User: The target is a bacterial thioredoxin domain-containing protein.

Target sequence: MTSPVSRRRFLSRTALAATALAATGGGGLLSVLLPRPARAAPVLGKAAPDFSATDIAGRAVRLADLRGNTVVLEWTNHLCPFVMKHYGGGNMQALQRDYTGKGVVWITVVSSAEGQQGHVTPAEAQRIVDEAKAAPTHKILDPKGTIGRAYAAKTTPHMFVIDPAGVLVYDGAIDDRPTARLEDLDGATSYVRAALDATLAGRPVAVPASQPYGCTIKYAKDAV

Starting binder sequence: MTAEEKLAKKGRTSEEDKKAVKAYEKIRRENPNADYPEIYEIMKEQGFGLLFVMRFLPIIEKDQ

Predicted structure:
């Protein structure tokens, strides 16, 4: 009586335990042999990745609290030649002022890790905003790269537009001129302006994605 | 085309522009392989403002 039942129960437990061990992938025991779980990439037409942060002025910023507003995320690094192009030429400041004047929440994000090019303290970031005559609604320092990696942000600049429902409607370059030259601002097609105008009008974004260009974001290296 | 000629094509001929060209040319002679961040920091140490350098470097340096 006990032997046949015990073998069946042991076989079931052994099979379930082996399946559970493989299924749960004991992150500590098998993590060396298994790929890291893929991070969810942002999906155009779906909810943008949520975040909460404190901006450089000490204000709380939660994406979920911004429903009802169109939101721009601009990845930046003040030492990047492509960022210098858009601020030095006044294009980025004009975009910021034009669209914050229309009620857009404009958020600049610095994901440069501590010790990497573009890393700044809140006081340094405020001086950069003031000296560049920039007009973002918020500036967020993301030195651990949590926000940047959630958005799969790759370059500075890398631009995202989020509609009032929290849906990601644009992911890509600022414009169609992938250079650091000031003269290429003339005649450029602004993907960000087109995406914002469509979103504010309640219309679909005609070009919802493009290849971002700029300096590679200087993320913190992942822990092994 | 020289840095001064590139600036002149953009209507940049002020005394600050001329000072910046001299500074840049010296920096580049002394640091032929310096990247943008290194040049930026040296120019800032010499008293050039952030927005000035952001307008200046994209005129005279090639992008990568």
């Amino acid at each position: 009586m006990t032997s046949p039942v015990s073998r069946r129960r042991f076989l079931s437990r052994t099979a379930l335990a082996a399946t559970a061990l493989a299924a749960t992938g004991g992150g500590g025991l098998l993590s060396v042999l298994l790929p890291r779980p893929a991070r969810a990439a942002p999906v155009l037409g779906k909810a943008a990745p949520d975040f909460s942060a404190t901006d450089i002025a000490g204000r709380a910023v939660r994406l979920a609290d911004l429903r009802g507003n169109t939101v721009v995320l601009e990845w930046t690094n003040h030492l990047c030649p492509f960022v210098m192009k858009h601020y030095g030429g006044g294009n980025m400041q004009a975009l910021q002022r034009d669209y914050t004047g229309k009620g857009v929440v404009w958020i600049t994000v610095v994901s440069s890790a501590e010790g990497q090019q573009g890393h700044v303290t809140p006081a340094e970031a405020q001086r950069i905003v003031d000296e560049a005559k920039a007009a973002p609604t918020h500036k967020i320092l993301d030195p651990k790269g949590t926000i940047g990696r959630a958005y799969a942000a790759k370059t500075t600049p890398h631009m995202f537009v989020i509609d009032p429902a929290g849906v990601l409607v644009y992911d890509g370059a600022i414009d169609d001129r992938p250079t650091a030259r000031l003269e290429d601002l003339d005649g450029a097609t602004s993907y960000v302006r087109a995406a914002l105008d469509a979103t504010l009008a309640g219309r679909p974004v005609a070009v919802p994605a493009s290849q971002p260009y700029g300096c590679t974001i200087k993320y913190a290296k992942d822990a092994v | 085309m020289t840095a001064e000629e590139k600036l002149a094509k953009k209507g940049r001929t002020s005394e600050e522009d001329k000072k910046a060209v001299k500074a840049y040319e010296k920096i580049r002679r002394e640091n032929p392989n310096a990247d943008y961040p290194e040049i930026y920091e040296i120019m800032k140490e010499q008293g050039f403002g952030l927005l000035f350098v952001m307008r200046f470097l994209p005129i005279i340096e090639k992008d990568q």

All structures and binding effects here are computed predictions, not measurements. What does the binder mutation L50N do?

Reply: Predicted binding is far weaker. Leu50, in the binder's fourth helix, rests against target Ile128, Glu131 and Ala132, whereas the asparagine variant has no reliable bound arrangement. A polar amide probably suits this patch poorly, so leucine stays.

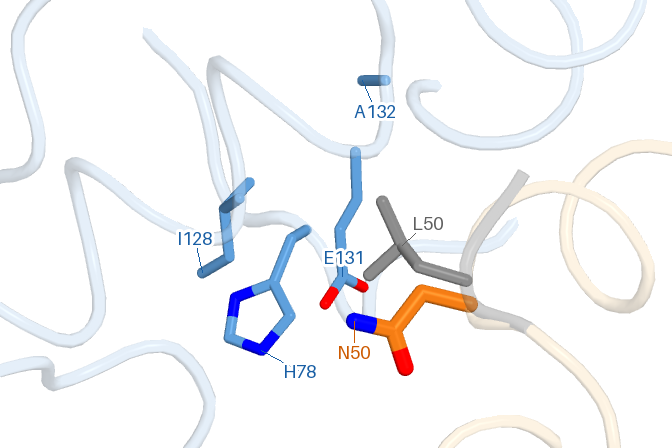
L50N overlaid on the parent's pose, with the old side chain gray, the new one orange, and target His78, Ile128, Glu131 and Ala132 blue. In every panel, a dashed line is a polar contact in that particular model; a bond that most other predictions lack is treated as absent in the text.

User: What about R55K?

Reply: Predicted binding is essentially unchanged. Arg55, also in helix 4, touches target Gly88. Lysine preserves that contact and the positive charge, and reaches target Leu182 without apparent benefit. The parent sequence keeps arginine.

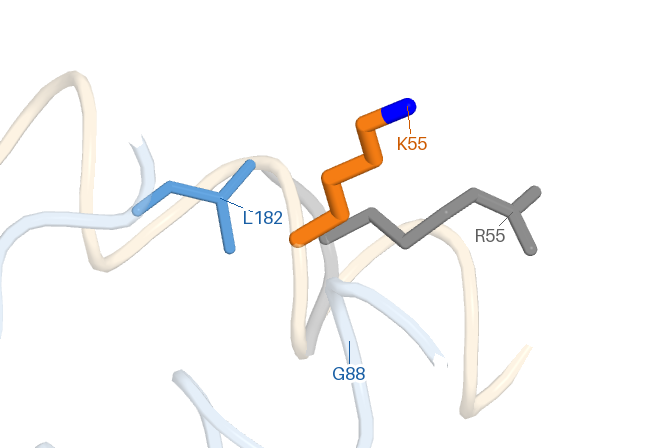
R55K beside target Gly88 and Leu182.

User: How does P58W fare?

Reply: It is expected to reduce affinity sharply and is dropped. Binder Pro58, in helix 4, meets target Met84, Lys85 and Leu182. With tryptophan, the binder cannot be placed confidently, perhaps because the double ring is too bulky.

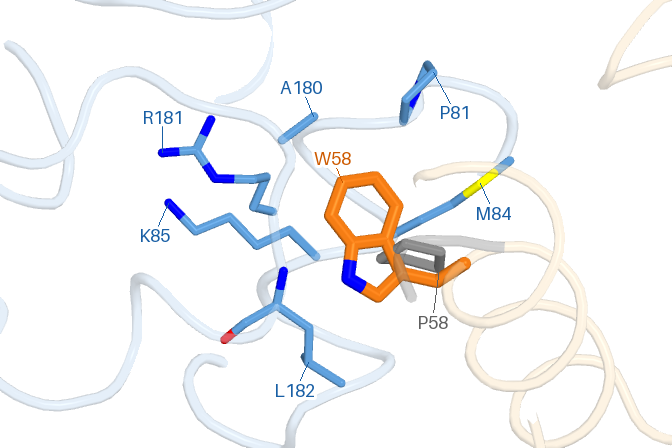
P58W among target Pro81, Met84, Lys85 and Leu182.

User: And M54A?

Reply: The predicted effect is strongly negative. Binder Met54 extends from helix 4 to target His78 and Met84. Alanine probably leaves that space unfilled, and no convincing complex emerges. Methionine stays.

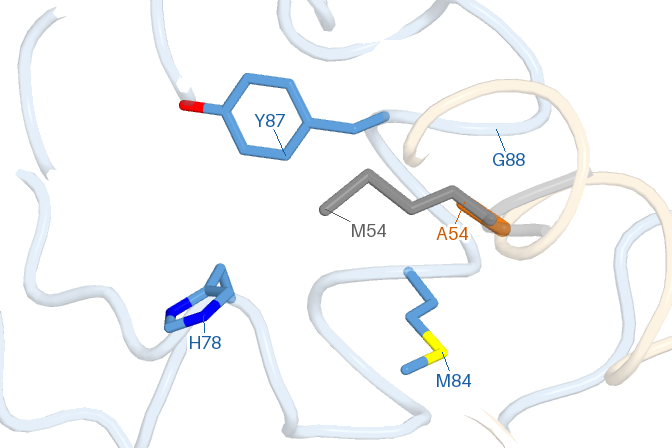
M54A near target His78, Met84, Tyr87 and Gly88.

User: What happens with L50I and M54S together?

Reply: Predicted binding is much weaker, so neither is kept. The original side chains cover the target's Ile128 and Met84 patches, while this variant has no dependable pose. It reshapes one hydrophobic side chain and makes the other small and polar; this pair alone cannot separate those effects.

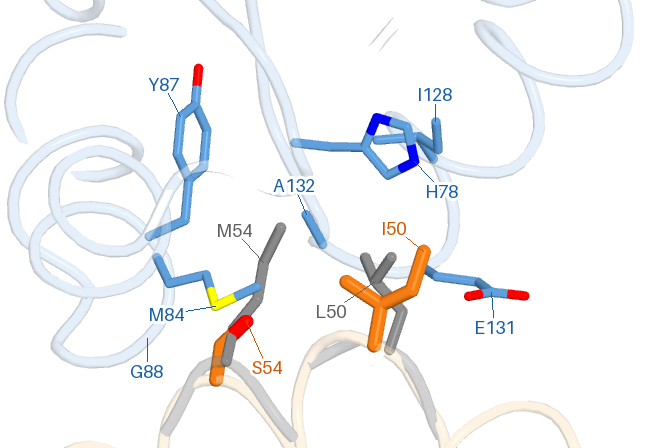
L50I and M54S with target His78, Met84, Ile128, Glu131 and Ala132.

User: What does P58L do?

Reply: It is expected to enhance affinity greatly, and it joins the parent sequence. Binder Leu58 keeps proline's contacts with target Met84, Lys85 and Leu182 and adds Pro81 and Ala180. Elsewhere, binder Leu51 gains target Tyr87, while binder Ile59 loses target Leu182. Leucine plausibly fills the site better than proline without tryptophan's bulk, and it supplies the helical backbone hydrogen bond donor that proline lacks.

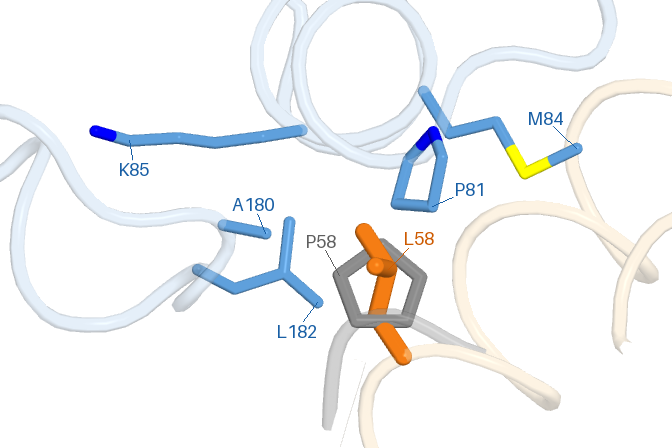
P58L among target Pro81, Met84, Lys85, Ala180 and Leu182.

User: How about E41I?

Reply: The predicted effect is neutral. Glu41, in the binder's third helix, only grazes target His78 and Leu79, and isoleucine makes no lasting contact. Extra hydrophobic surface seems of little use without a partner, so glutamate remains.

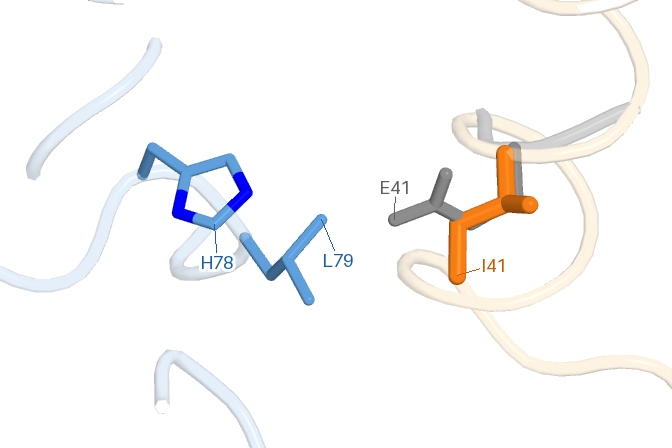
E41I near target His78 and Leu79.

User: And Y36A?

Reply: Expected affinity hardly changes. Binder Tyr36, in helix 3, lies against target Pro81 and Met84, and alanine gives up both contacts. This suggests that the ring brings little net benefit. The parent sequence keeps tyrosine.

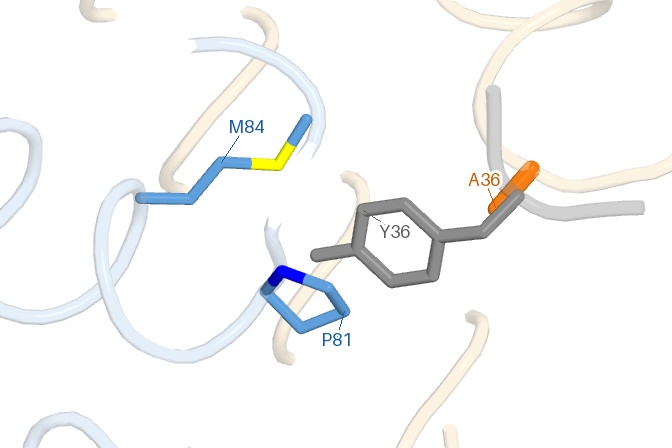
Y36A beside target Pro81 and Met84.

User: What about Y36V with L51Y?

Reply: Predicted binding is far weaker, and both are discarded. In the parent, Tyr36 meets target Pro81 and Met84, and Leu51 in helix 4 meets target Tyr87 and Ala132. The variant has no trustworthy placement. Since alanine is tolerated at binder position 36, crowding by Tyr51 is the likelier cause, though it is not tested alone.

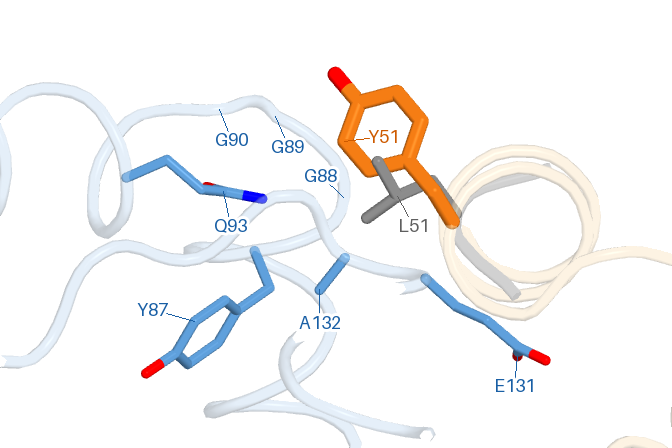
L51Y with target Tyr87, Gly88, Gln93 and Ala132.

User: What does L50I do by itself?

Reply: Its predicted effect is strongly negative, so leucine stays. Binder Ile50 touches the same target residues, Ile128, Glu131 and Ala132, so the contacts do not explain the loss. Branching nearer the backbone may fit the patch or the helix less well. This mutation could suffice to explain the earlier result with M54S.

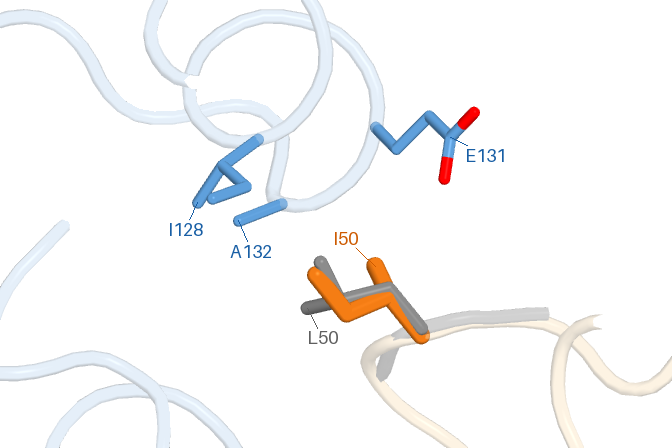
L50I against target Ile128, Glu131 and Ala132.

User: How do P37I and M54L fare together?

Reply: The pair is expected to reduce affinity and is not kept. In binder helix 3, Ile37 preserves proline's contacts with target Leu79 and Gln117. Binder Leu54 still meets target Met84 but no longer His78. Binder Tyr40 loses both of those partners, and binder Leu51 loses target Tyr87.

Binder Tyr36 gains hydrogen bonds to target Gln117 and the Leu79 backbone, and binder Lys62 reaches target Pro81. The lost packing may outweigh these gains, but neither mutation can be singled out.

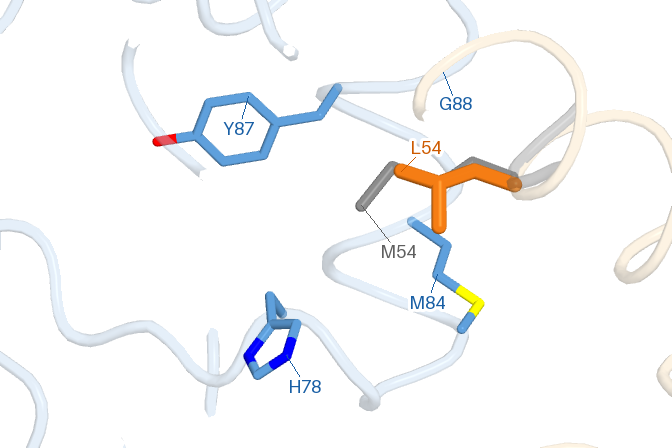
M54L near target His78, Met84, Tyr87 and Gly88.

User: And I60V with K62E?

Reply: Predicted binding is stronger, and both enter the parent sequence. Binder position 60, in helix 4, has no persistent target contact before or after. Lys62, in the following loop, has none either, while Glu62 sits near the like-charged target Glu183. These contacts do not account for the gain, and the credit cannot be divided.

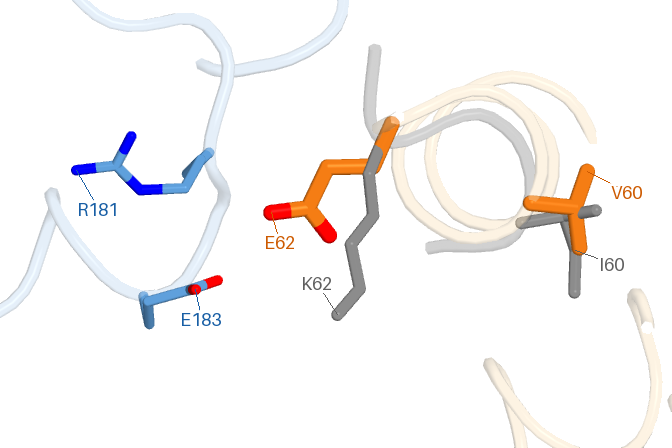
K62E and I60V with target Arg181 and Glu183.

User: What does Y36I do?

Reply: The predicted effect is positive, and the mutation is carried forward. Binder Ile36 touches target Pro81 and Met84, just as tyrosine does. A compact hydrophobic side chain may fit this nonpolar surface better than the ring while supplying packing that alanine cannot.

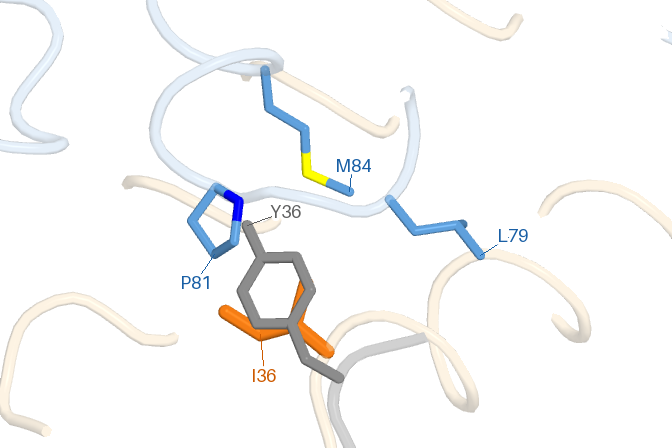
Y36I beside target Leu79, Pro81 and Met84.

User: How about E62D?

Reply: Predicted binding stays about level. In the current parent, Glu62 leans on target Arg181 and lies near target Glu183. Aspartate adds a salt bridge to that arginine but remains near the like charge, with no evident net gain. Glutamate is retained.

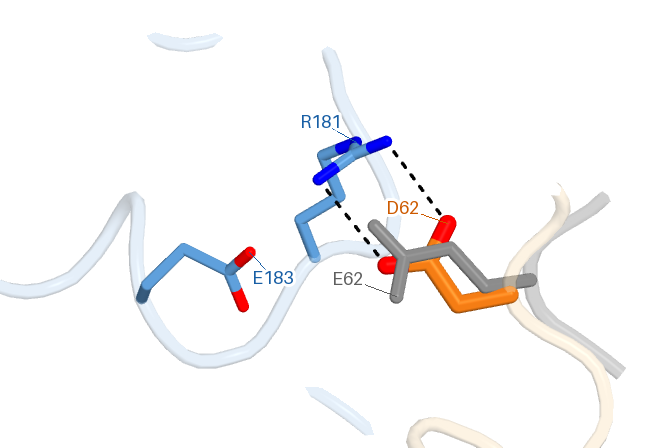
E62D near target Arg181 and Glu183.

User: And K44R?

Reply: No appreciable change in affinity is expected. Binder Lys44, in helix 3, forms a salt bridge with target Glu131, as does arginine. Either positive side chain appears to serve, and lysine stays.

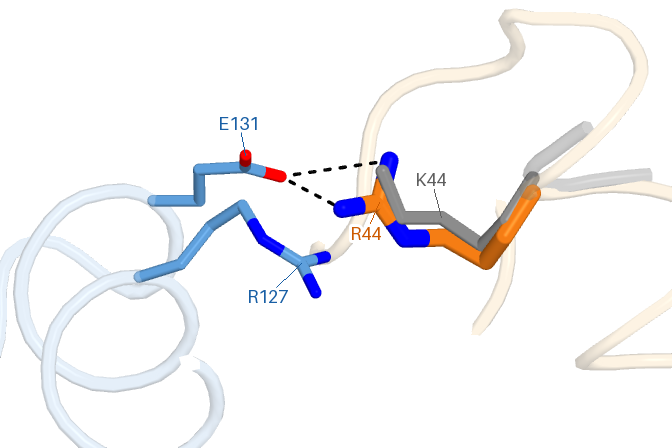
K44R with target Arg127 and Glu131.

User: What happens with L51I and R55W?

Reply: Their combined predicted effect is neutral, so the parent sequence stands. Binder Ile51 keeps target Ala132 but trades Tyr87 for Gly88 and Lys133. Binder Trp55 still touches target Gly88 and Leu182, without the hydrogen bond that the parent's arginine makes to the Gly88 backbone. Binder Pro37 also loses target Gln117. The mutations may each be harmless or may offset one another.

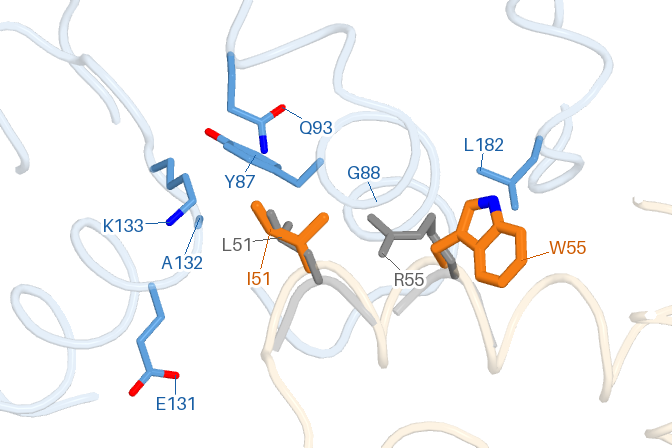
L51I and R55W among target Tyr87, Gly88, Ala132, Lys133 and Leu182.

User: Which variant ranks highest overall?

Reply: The one carrying Y36I, P58L, I60V and K62E. Its predicted binding is far stronger than that of the starting sequence, and its interface is modelled with confidence.

Final binder sequence: MTAEEKLAKKGRTSEEDKKAVKAYEKIRRENPNADIPEIYEIMKEQGFGLLFVMRFLLIVEEDQ

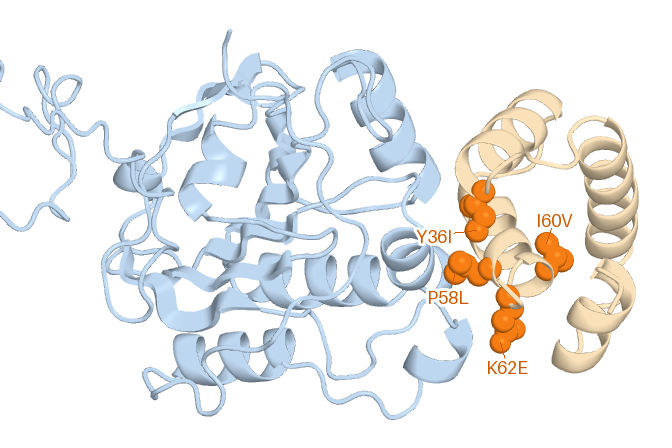
The whole final complex, with the target pale blue, the binder pale orange and the side chains changed by Y36I, P58L, I60V and K62E as orange spheres.

User: What does this target want from a binder?

Reply: The predictions favor well-fitted hydrophobic side chains along binder helix 4: leucine at 50 against target Ile128, Glu131 and Ala132, methionine at 54 against target His78 and Met84, and leucine at 58 against target Pro81, Met84, Lys85 and Leu182. In helix 3 they favor isoleucine at 36, with binder Pro37 and Tyr40 covering the surface around target Leu79.

Around this core, binder Lys10 pairs with target Glu183, and lysine or arginine at 44 pairs with target Glu131. Binder Val60 and an acidic residue at 62 are favored as a pair, while positions 41 and 55 appear more tolerant.

The predictions argue against asparagine or isoleucine at 50, alanine at 54, proline or tryptophan at 58 and, less certainly, tyrosine at 51. At the core positions, size and shape seem to matter as much as hydrophobicity.